Designing a minibinder against a HicA family toxin

The target was a type II toxin-antitoxin system HicA family toxin from the DPANN group.

Target sequence, possibly a single domain: MGEKLPVLSGREVISILVHAGFQVKRQTGSHVHLIGINKQTQQRTLVTVPVHGSKEVLPKTLLSILRQAGIARDDFQRLVDN

Starting binder: MEEDIEEYIEYLIKTLAKFKESGDDEELIEIIKETLKKLGFPNFEFDDDFTHKDLIELFKFLIEIAIEEREELQ

The two are predicted to dock like this:
């Protein structure tokens, strides 16, 4: 039930982060960098998302993104569902 | 005790020039981690997809942030 992460492309992850208040600052060939406030620490954070067309972000990479953003898995799932 | 922000930016630019040619990614990653911490991004994590080019582009971005912060101290 709550054990699996959603399966999302890099672009989908970026879209969710932007709606959560992160701002895209720099795009490279394979990574997009966003800046915002880590929701857990309330400190400025740089979050990086790999983008490879429609290829899905690996689960461990998604967990890393969530740690960088300070977003709990349940809160992220809620953002995905909206 | 206040480091000279101009000297720090100069150091970063010289470091960028050094690593654009060399391809020593292990050393560049450590320098990027230090730079991230100094600029106030302690939670940053690398994934397995970073290429040499991605590291260079990230470092360029960090230098731009440092320059913007120098202007804010104005």

Every structure and binding effect described here was predicted by computation, not measured.

With F41Y/E45N/D49F/F50L, the starting binder's predicted hold on the target loosened sharply. Binder Y41 kept the phenylalanine's contacts and added a hydrogen bond to target R44. Further along the binder's loop, N45 lost the glutamate's salt bridge to target R67 and hydrogen bond to S64, L50 left the interface, and the pose shifted. The starting design remained the parent sequence, the best so far and the basis for the next mutant.

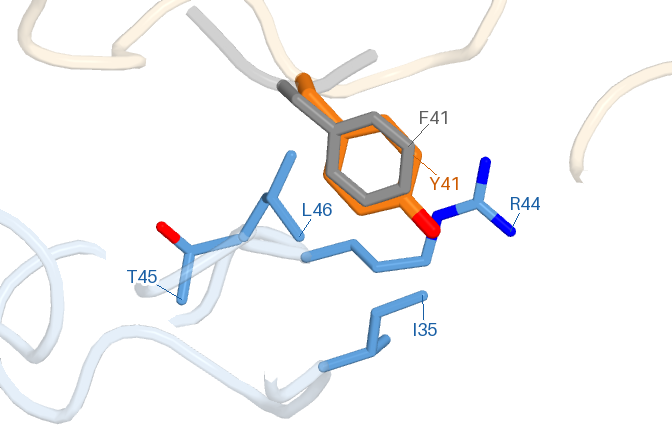
Binder F41Y beside target I35, R44, T45 and L46, with the old side chain gray, the new one orange and target residues blue. Only one of the repeated predictions is pictured each time, with dashes for its possible hydrogen bonds; the text follows the consensus of the predictions, so the two can differ.

When N43H/D54V/E57Q/F61M was introduced into the parent sequence, predicted binding was greatly weakened. In the binder's third helix, F61 had rested against target K25, R26, H33, I35 and L46, and D54 had hydrogen-bonded to target S30. Losing the broad ring and the polar group may have mattered, but the mutant gave no reliable pose to inspect.

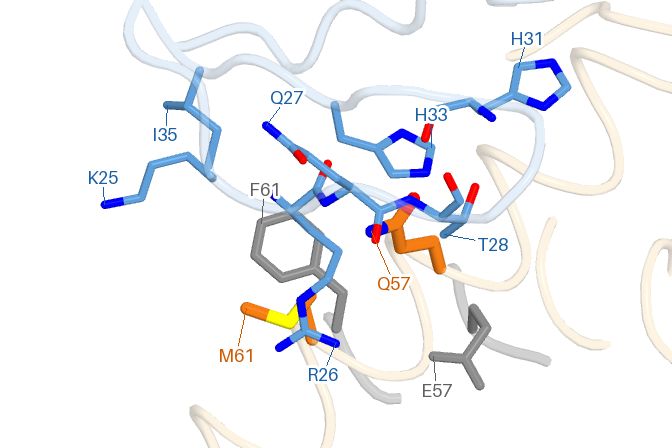
Binder F61M/E57Q overlaid on the parent pose, near target K25, R26, T28, H33 and I35.

For F44H/E45D/E57A/E69T, computed binding was much lower. Binder H44 formed a hydrogen bond to target T48, but T69 gave up the salt bridge to target R44. Binder D45 kept its charge yet lost its bonds to target S64, R67 and Q68, suggesting that aspartate, one carbon shorter than glutamate, lacked the reach.

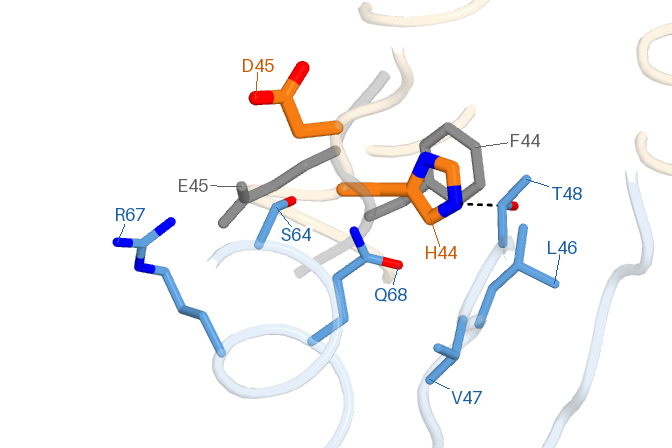
Binder E45D/F44H with target L46, T48, S64, R67 and Q68.

With L58G/F61M/E64H/I65K, the modelled hold became far looser, and no dependable pose emerged. The replacements removed the binder's F61 ring and the acid that had paired with target R26. Glycine may also have destabilized the helix, and lysine put a positive charge at a position close to target R44.

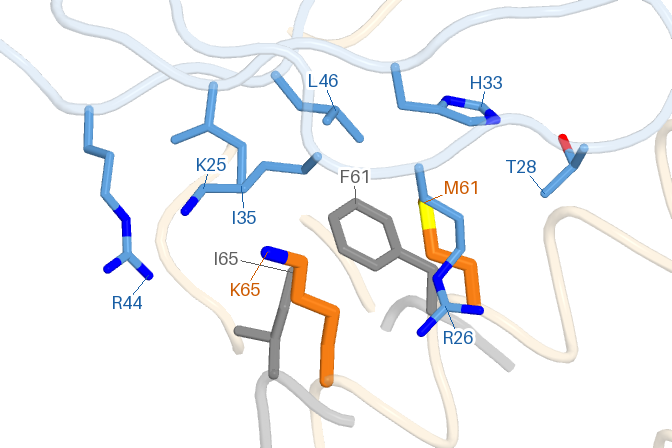
Binder F61M/I65K with target K25, R26, H33, I35, R44 and L46.

Introducing F44Y/D54E/E69D improved predicted binding. Binder Y44 still lay against target L46 and T48, and now also hydrogen-bonded to T48. Where binder D54 had bonded to target S30, the longer E54 rested on target T28 and G29 and bonded to H31 and the S30 backbone. Binder D69 preserved the salt bridge to target R44. The added polar contacts plausibly helped, and all three replacements entered the parent sequence.

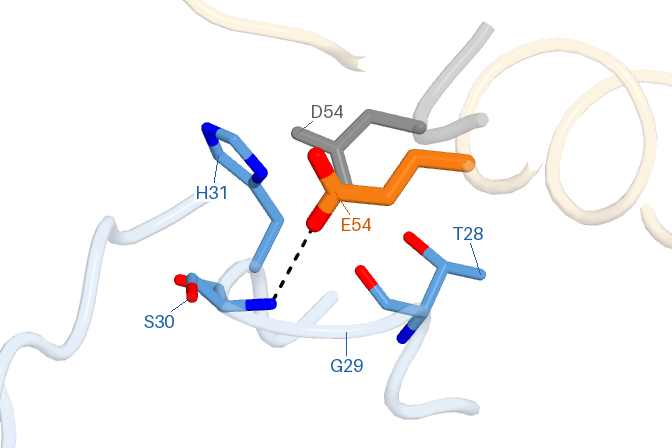
Binder D54E with target T28, G29, S30 and H31.

For D47T/D49N/F50L/E54Q, predicted binding was lower than for the new parent. Binder Q54 kept a hydrogen bond to target H31 but let go of T28, G29 and S30. Binder N49 lost its bond to target H31, and L50 no longer reached target H33. New bonds from binder T47 to target T48 and T61 apparently did not compensate.

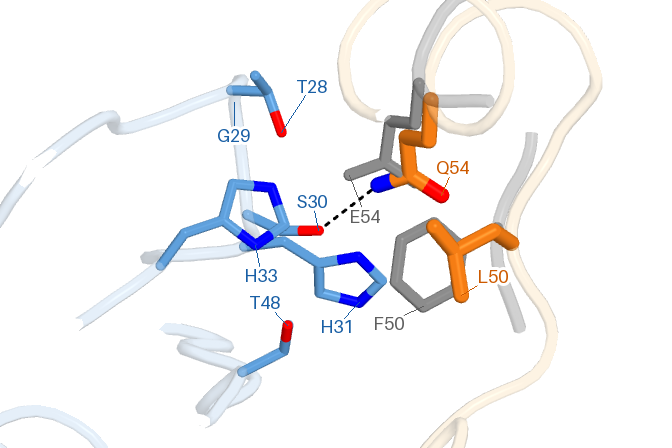
Binder E54Q/F50L with target T28, G29, S30, H31, H33 and T48.

With F41Y/Y44W/E57I, the computed hold loosened greatly. Binder Y41 added a hydrogen bond to target R44, and I57 stayed against target T28. Binder W44 still bonded to target T48 but no longer nestled against it, while binder D49 lost its bond to target H31. These modest changes do not readily explain so large a drop.

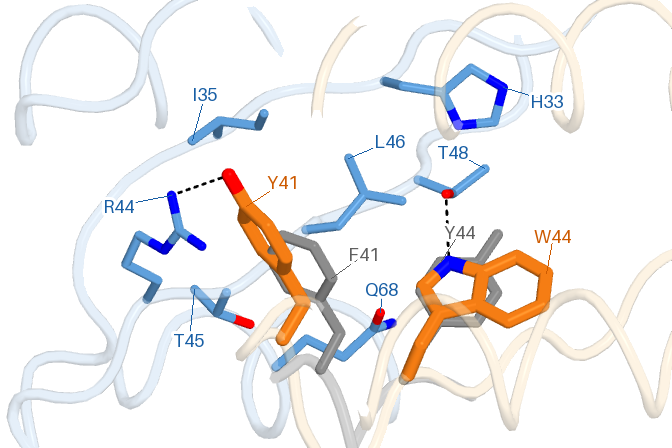
Binder F41Y/Y44W with target I35, R44, T45, L46 and T48.

When F41A/Y44N/E64R went into the parent sequence, predicted binding was severely weakened. Without their rings, binder positions 41 and 44 both lost target L46, and N44 made no lasting contact at all. Binder R64 also turned the salt bridge with target R26 into a meeting of positive charges. Lost packing and repulsion could both have contributed.

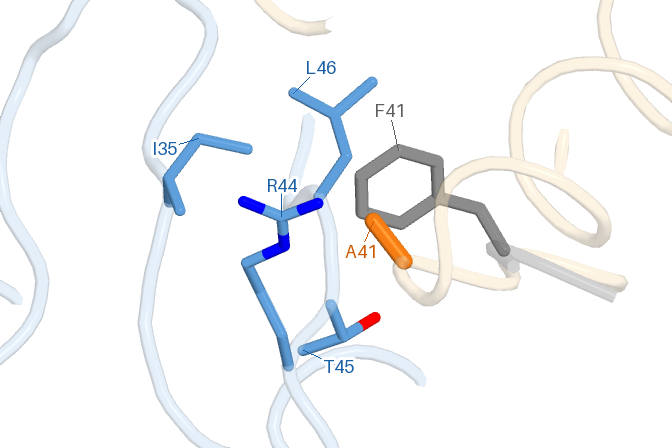
Binder F41A with target I35, R44, T45 and L46.

For N43H/D49E/L62F/E64L, modelled binding was far lower. The larger binder F62 settled against target L46, which leucine had only grazed. However, binder E49 lost the hydrogen bond to target H31, and uncharged L64 could not form the salt bridge to target R26. These polar losses may have outweighed the extra hydrophobic contact.

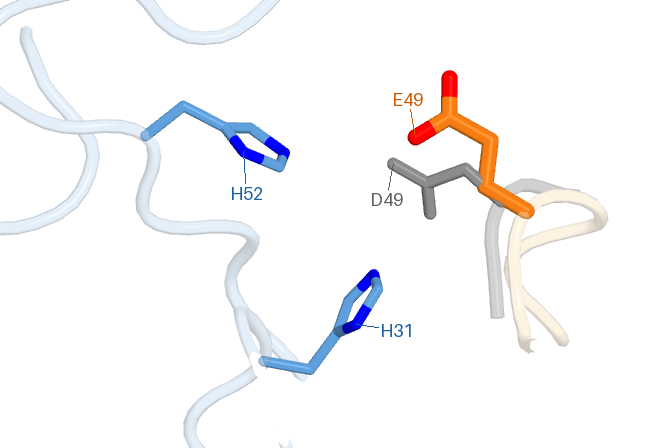
Binder D49E with target H31 and H52.

With L36Q/F41K/L58F/D69E, the predicted hold slackened sharply. Binder F58 gained contact with target H33 and L46, but K41 traded the ring's packing against target R44, T45 and L46 for a hydrogen bond to the R44 backbone. Binder L39 and E69 lost their bonds to target R44, and binder Y44 its bond to target T48, suggesting disruption along that whole strand.

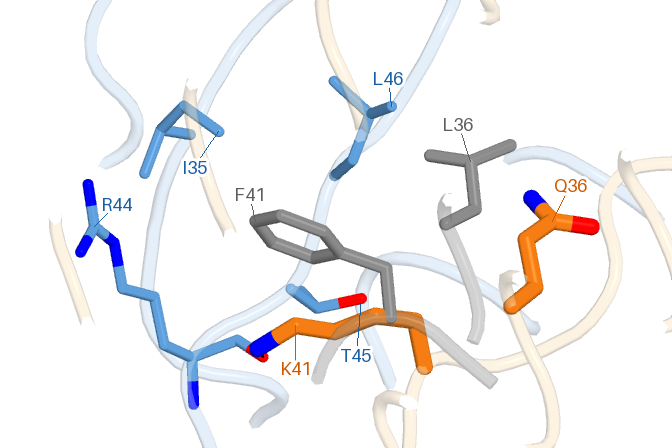
Binder F41K/L36Q with target I35, R44, T45 and L46.

When Y11K/P42Q/E64D/R70Y was introduced, computed binding improved, and this mutant became the parent sequence. Binder D64 retained the salt bridge to target R26, so a shorter acid sufficed here. Binder Q42 only brushed target Q43, while binder positions 11 and 70 had no persistent target contact before or after. The contacts leave the gain unexplained.

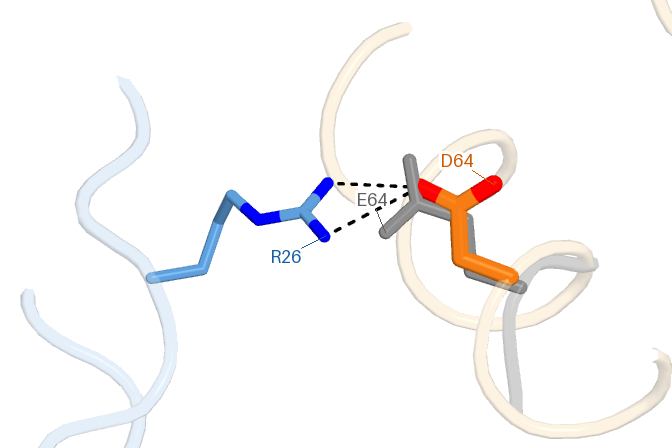
Binder E64D with target R26.

For L39P/Y44F/E45K/D64L, predicted binding was much lower, and the binder could not be placed reliably. Binder K45 reversed the charge that had paired with target R67, L64 removed the acid facing target R26, and F44 lacked a hydroxyl to offer target T48. Proline may also have distorted the second helix, where the backbone of binder L39 had bonded to target R44.

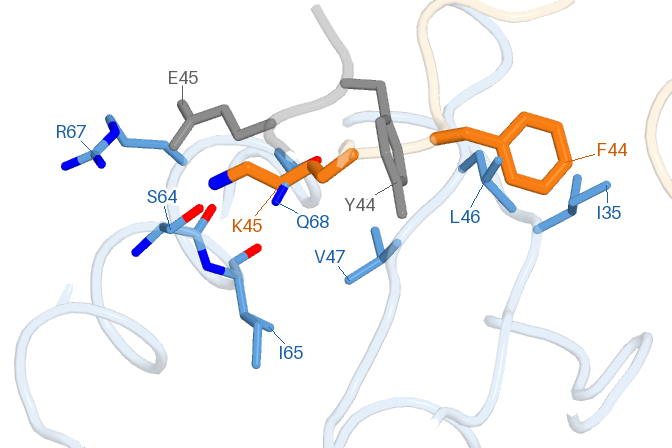
Binder Y44F/E45K overlaid on the parent pose, near target L46, S64, R67 and Q68.

With D47F/D49G/L58F, the modelled hold weakened greatly. The binder adopted a different pose, in which its F58 lay against target L46, its F47 found no stable partner, and its G49 lacked the aspartate's bond to target H31. Exchanging loop aspartates for a bulky ring and a flexible glycine may have reshaped the loop.

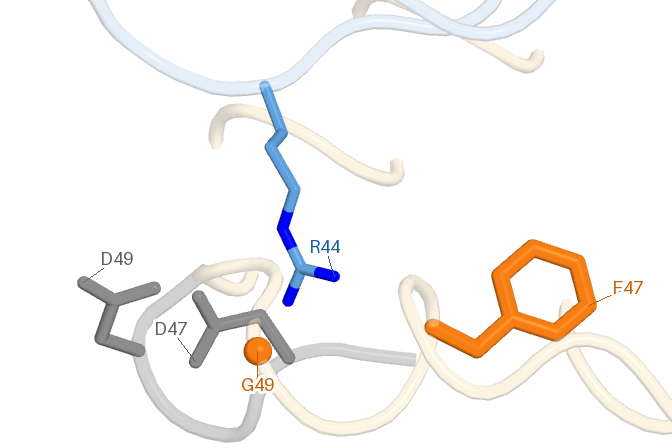
Binder D49G/D47F near target R44, with the parent binder overlaid on the mutant's pose.

Putting Q42F/E45D/D47E/E54Q into the parent sequence weakened predicted binding by a wide margin. Again the binder sat differently. Its D45 lost target S64, R67 and Q68, and its Q54 bonded to target Q43 in place of the stretch from T28 to H31. Even chemically conservative replacements may have removed the anchors that set the pose.

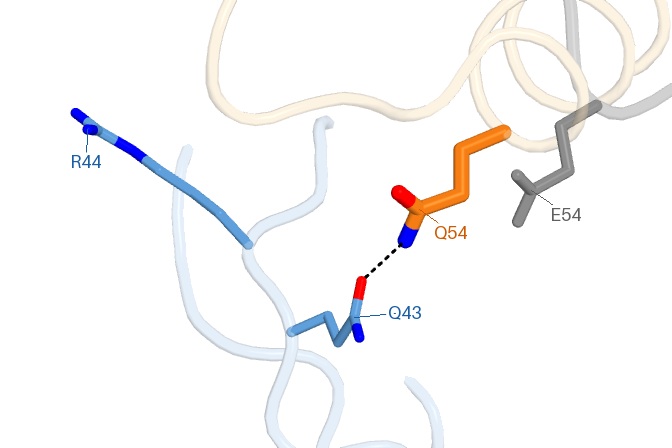
Binder E54Q near target Q43 and R44, with the parent binder overlaid on the mutant's pose.

For F41L/E45S/E54Q/L62E, computed binding was far lower, with no trustworthy pose. The binder lost the ring that had covered target R44, T45 and L46, along with the glutamates that had engaged target R67 and H31. It also gained a charge near the hydrophobic target L46. Any of these could have been costly.

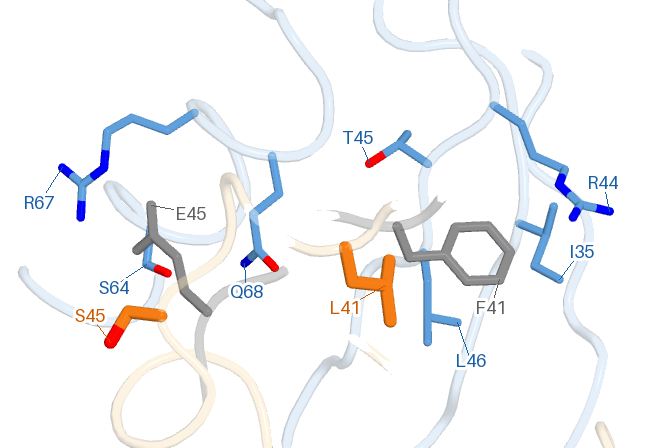
Binder F41L/E45S overlaid on the parent pose, near target R44, T45, L46, S64, R67 and Q68.

With M1S/E10K/E34K/L58F, the predicted hold tightened, and all four replacements were carried forward. Binder L58 had only skimmed target T28 and H33, whereas F58 pressed against H33 and L46, and binder F61 also gained contact with target L46. The other replacements made no lasting target contact, so fuller packing is a plausible cause. Still, L58F was never tested alone and had also appeared in two much poorer mutants.

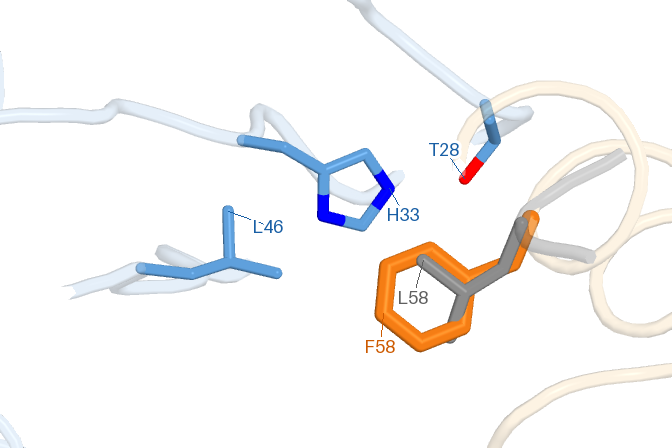
Binder L58F with target T28, H33 and L46.

When L39M/D47R/F50Y/F61W was introduced, modelled binding was greatly weakened. Binder W61 kept the phenylalanine's partners and added target I35, and binder R47 made new hydrogen bonds to target T48 and S64. But binder M39 lost its backbone bond to target R44, Y50 retained only target H31, and binder E45 and E54 each lost some packing. The bulkier residues may have disturbed the overall fit.

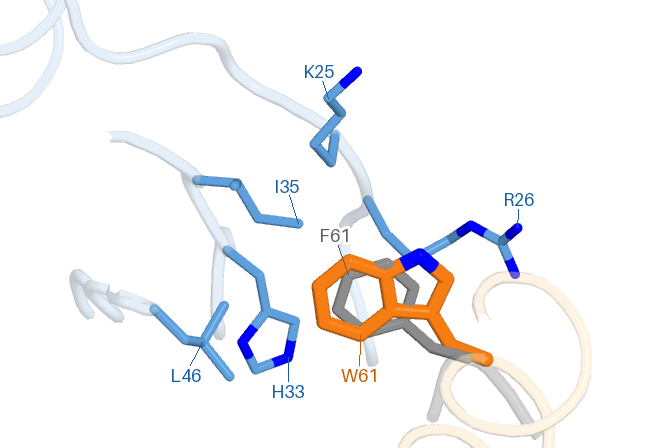
Binder F61W with target K25, R26, H33, I35 and L46.

For L39Y/F50N/E57S, predicted binding was about steady, and the parent sequence was kept. Binder Y39 maintained the bond to target R44, which came from its backbone, and the small S57 still touched target T28. Binder N50 gave up most of the ring's contact with target H31, H33 and T48, suggesting that this packing was dispensable.

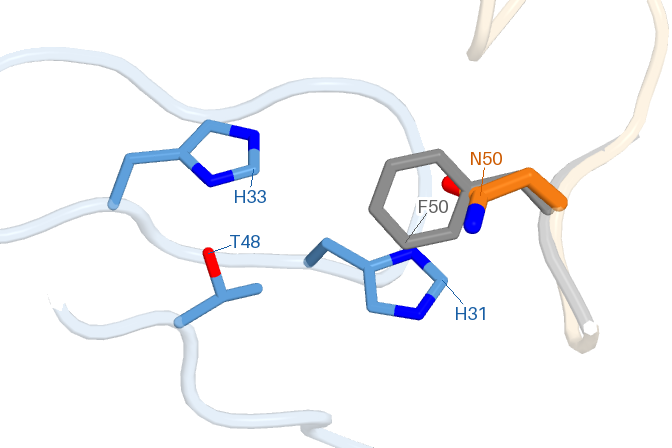
Binder F50N with target H31, H33 and T48.

With F41T/Y44M/E57T/D64W, the computed hold loosened drastically, leaving the pose uncertain. The binder had lost the loop rings that lay on target L46 and the acid that paired with target R26. Those losses seem likelier causes than T57, since a small polar residue had just been tolerated at that binder position.

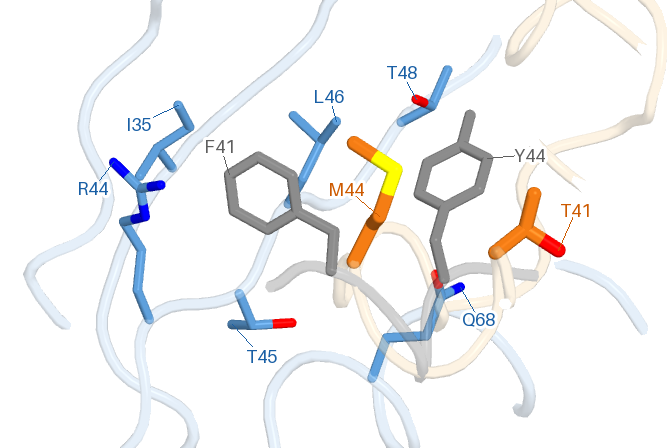
Binder Y44M/F41T overlaid on the parent pose, near target R44, T45, L46 and T48.

The best design overall combined F44Y/D54E/E69D, Y11K/P42Q/E64D/R70Y and M1S/E10K/E34K/L58F. Its predicted binding was far better than that of the starting binder, and its interface was modelled with confidence.

Final binder: SEEDIEEYIKKLIKTLAKFKESGDDEELIEIIKKTLKKLGFQNYEFDDDFTHKELIEFFKFLIDIAIEDYEELQ

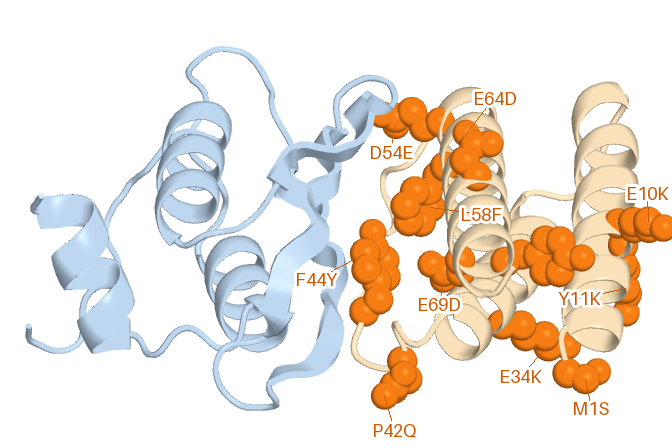
The final complex, with the target pale blue, the binder pale orange and side chains that differ from the start as orange spheres.

Against this target, the predictions favor an aromatic patch bordered by acids. Binder F41, Y44, F58 and F61 gathered around target L46 and covered the neighboring strand residues, with Y44 also bonding to target T48. Phenylalanine at 41, 58 and 61 and tyrosine at 44 were the preferred set. Mutants with non-aromatic or bulkier residues at 41, 44 or 61 all fared much worse, although replacements always came in groups and individual roles remain inferences.

Around the patch, the predictions favor glutamate at binder position 45 to reach target S64, R67 and Q68, and glutamate at binder position 54 to reach target T28 through H31. They also favor acids at binder positions 64 and 69, both aspartate in the best design, opposite target R26 and R44. Binder positions 39, 50 and 57 appeared more forgiving, at least while the backbone bond from 39 to target R44 survived. The changes they argue against are shortening binder E45, neutralizing or reversing these acids, stripping the central rings, and putting proline or glycine into the helices at the interface.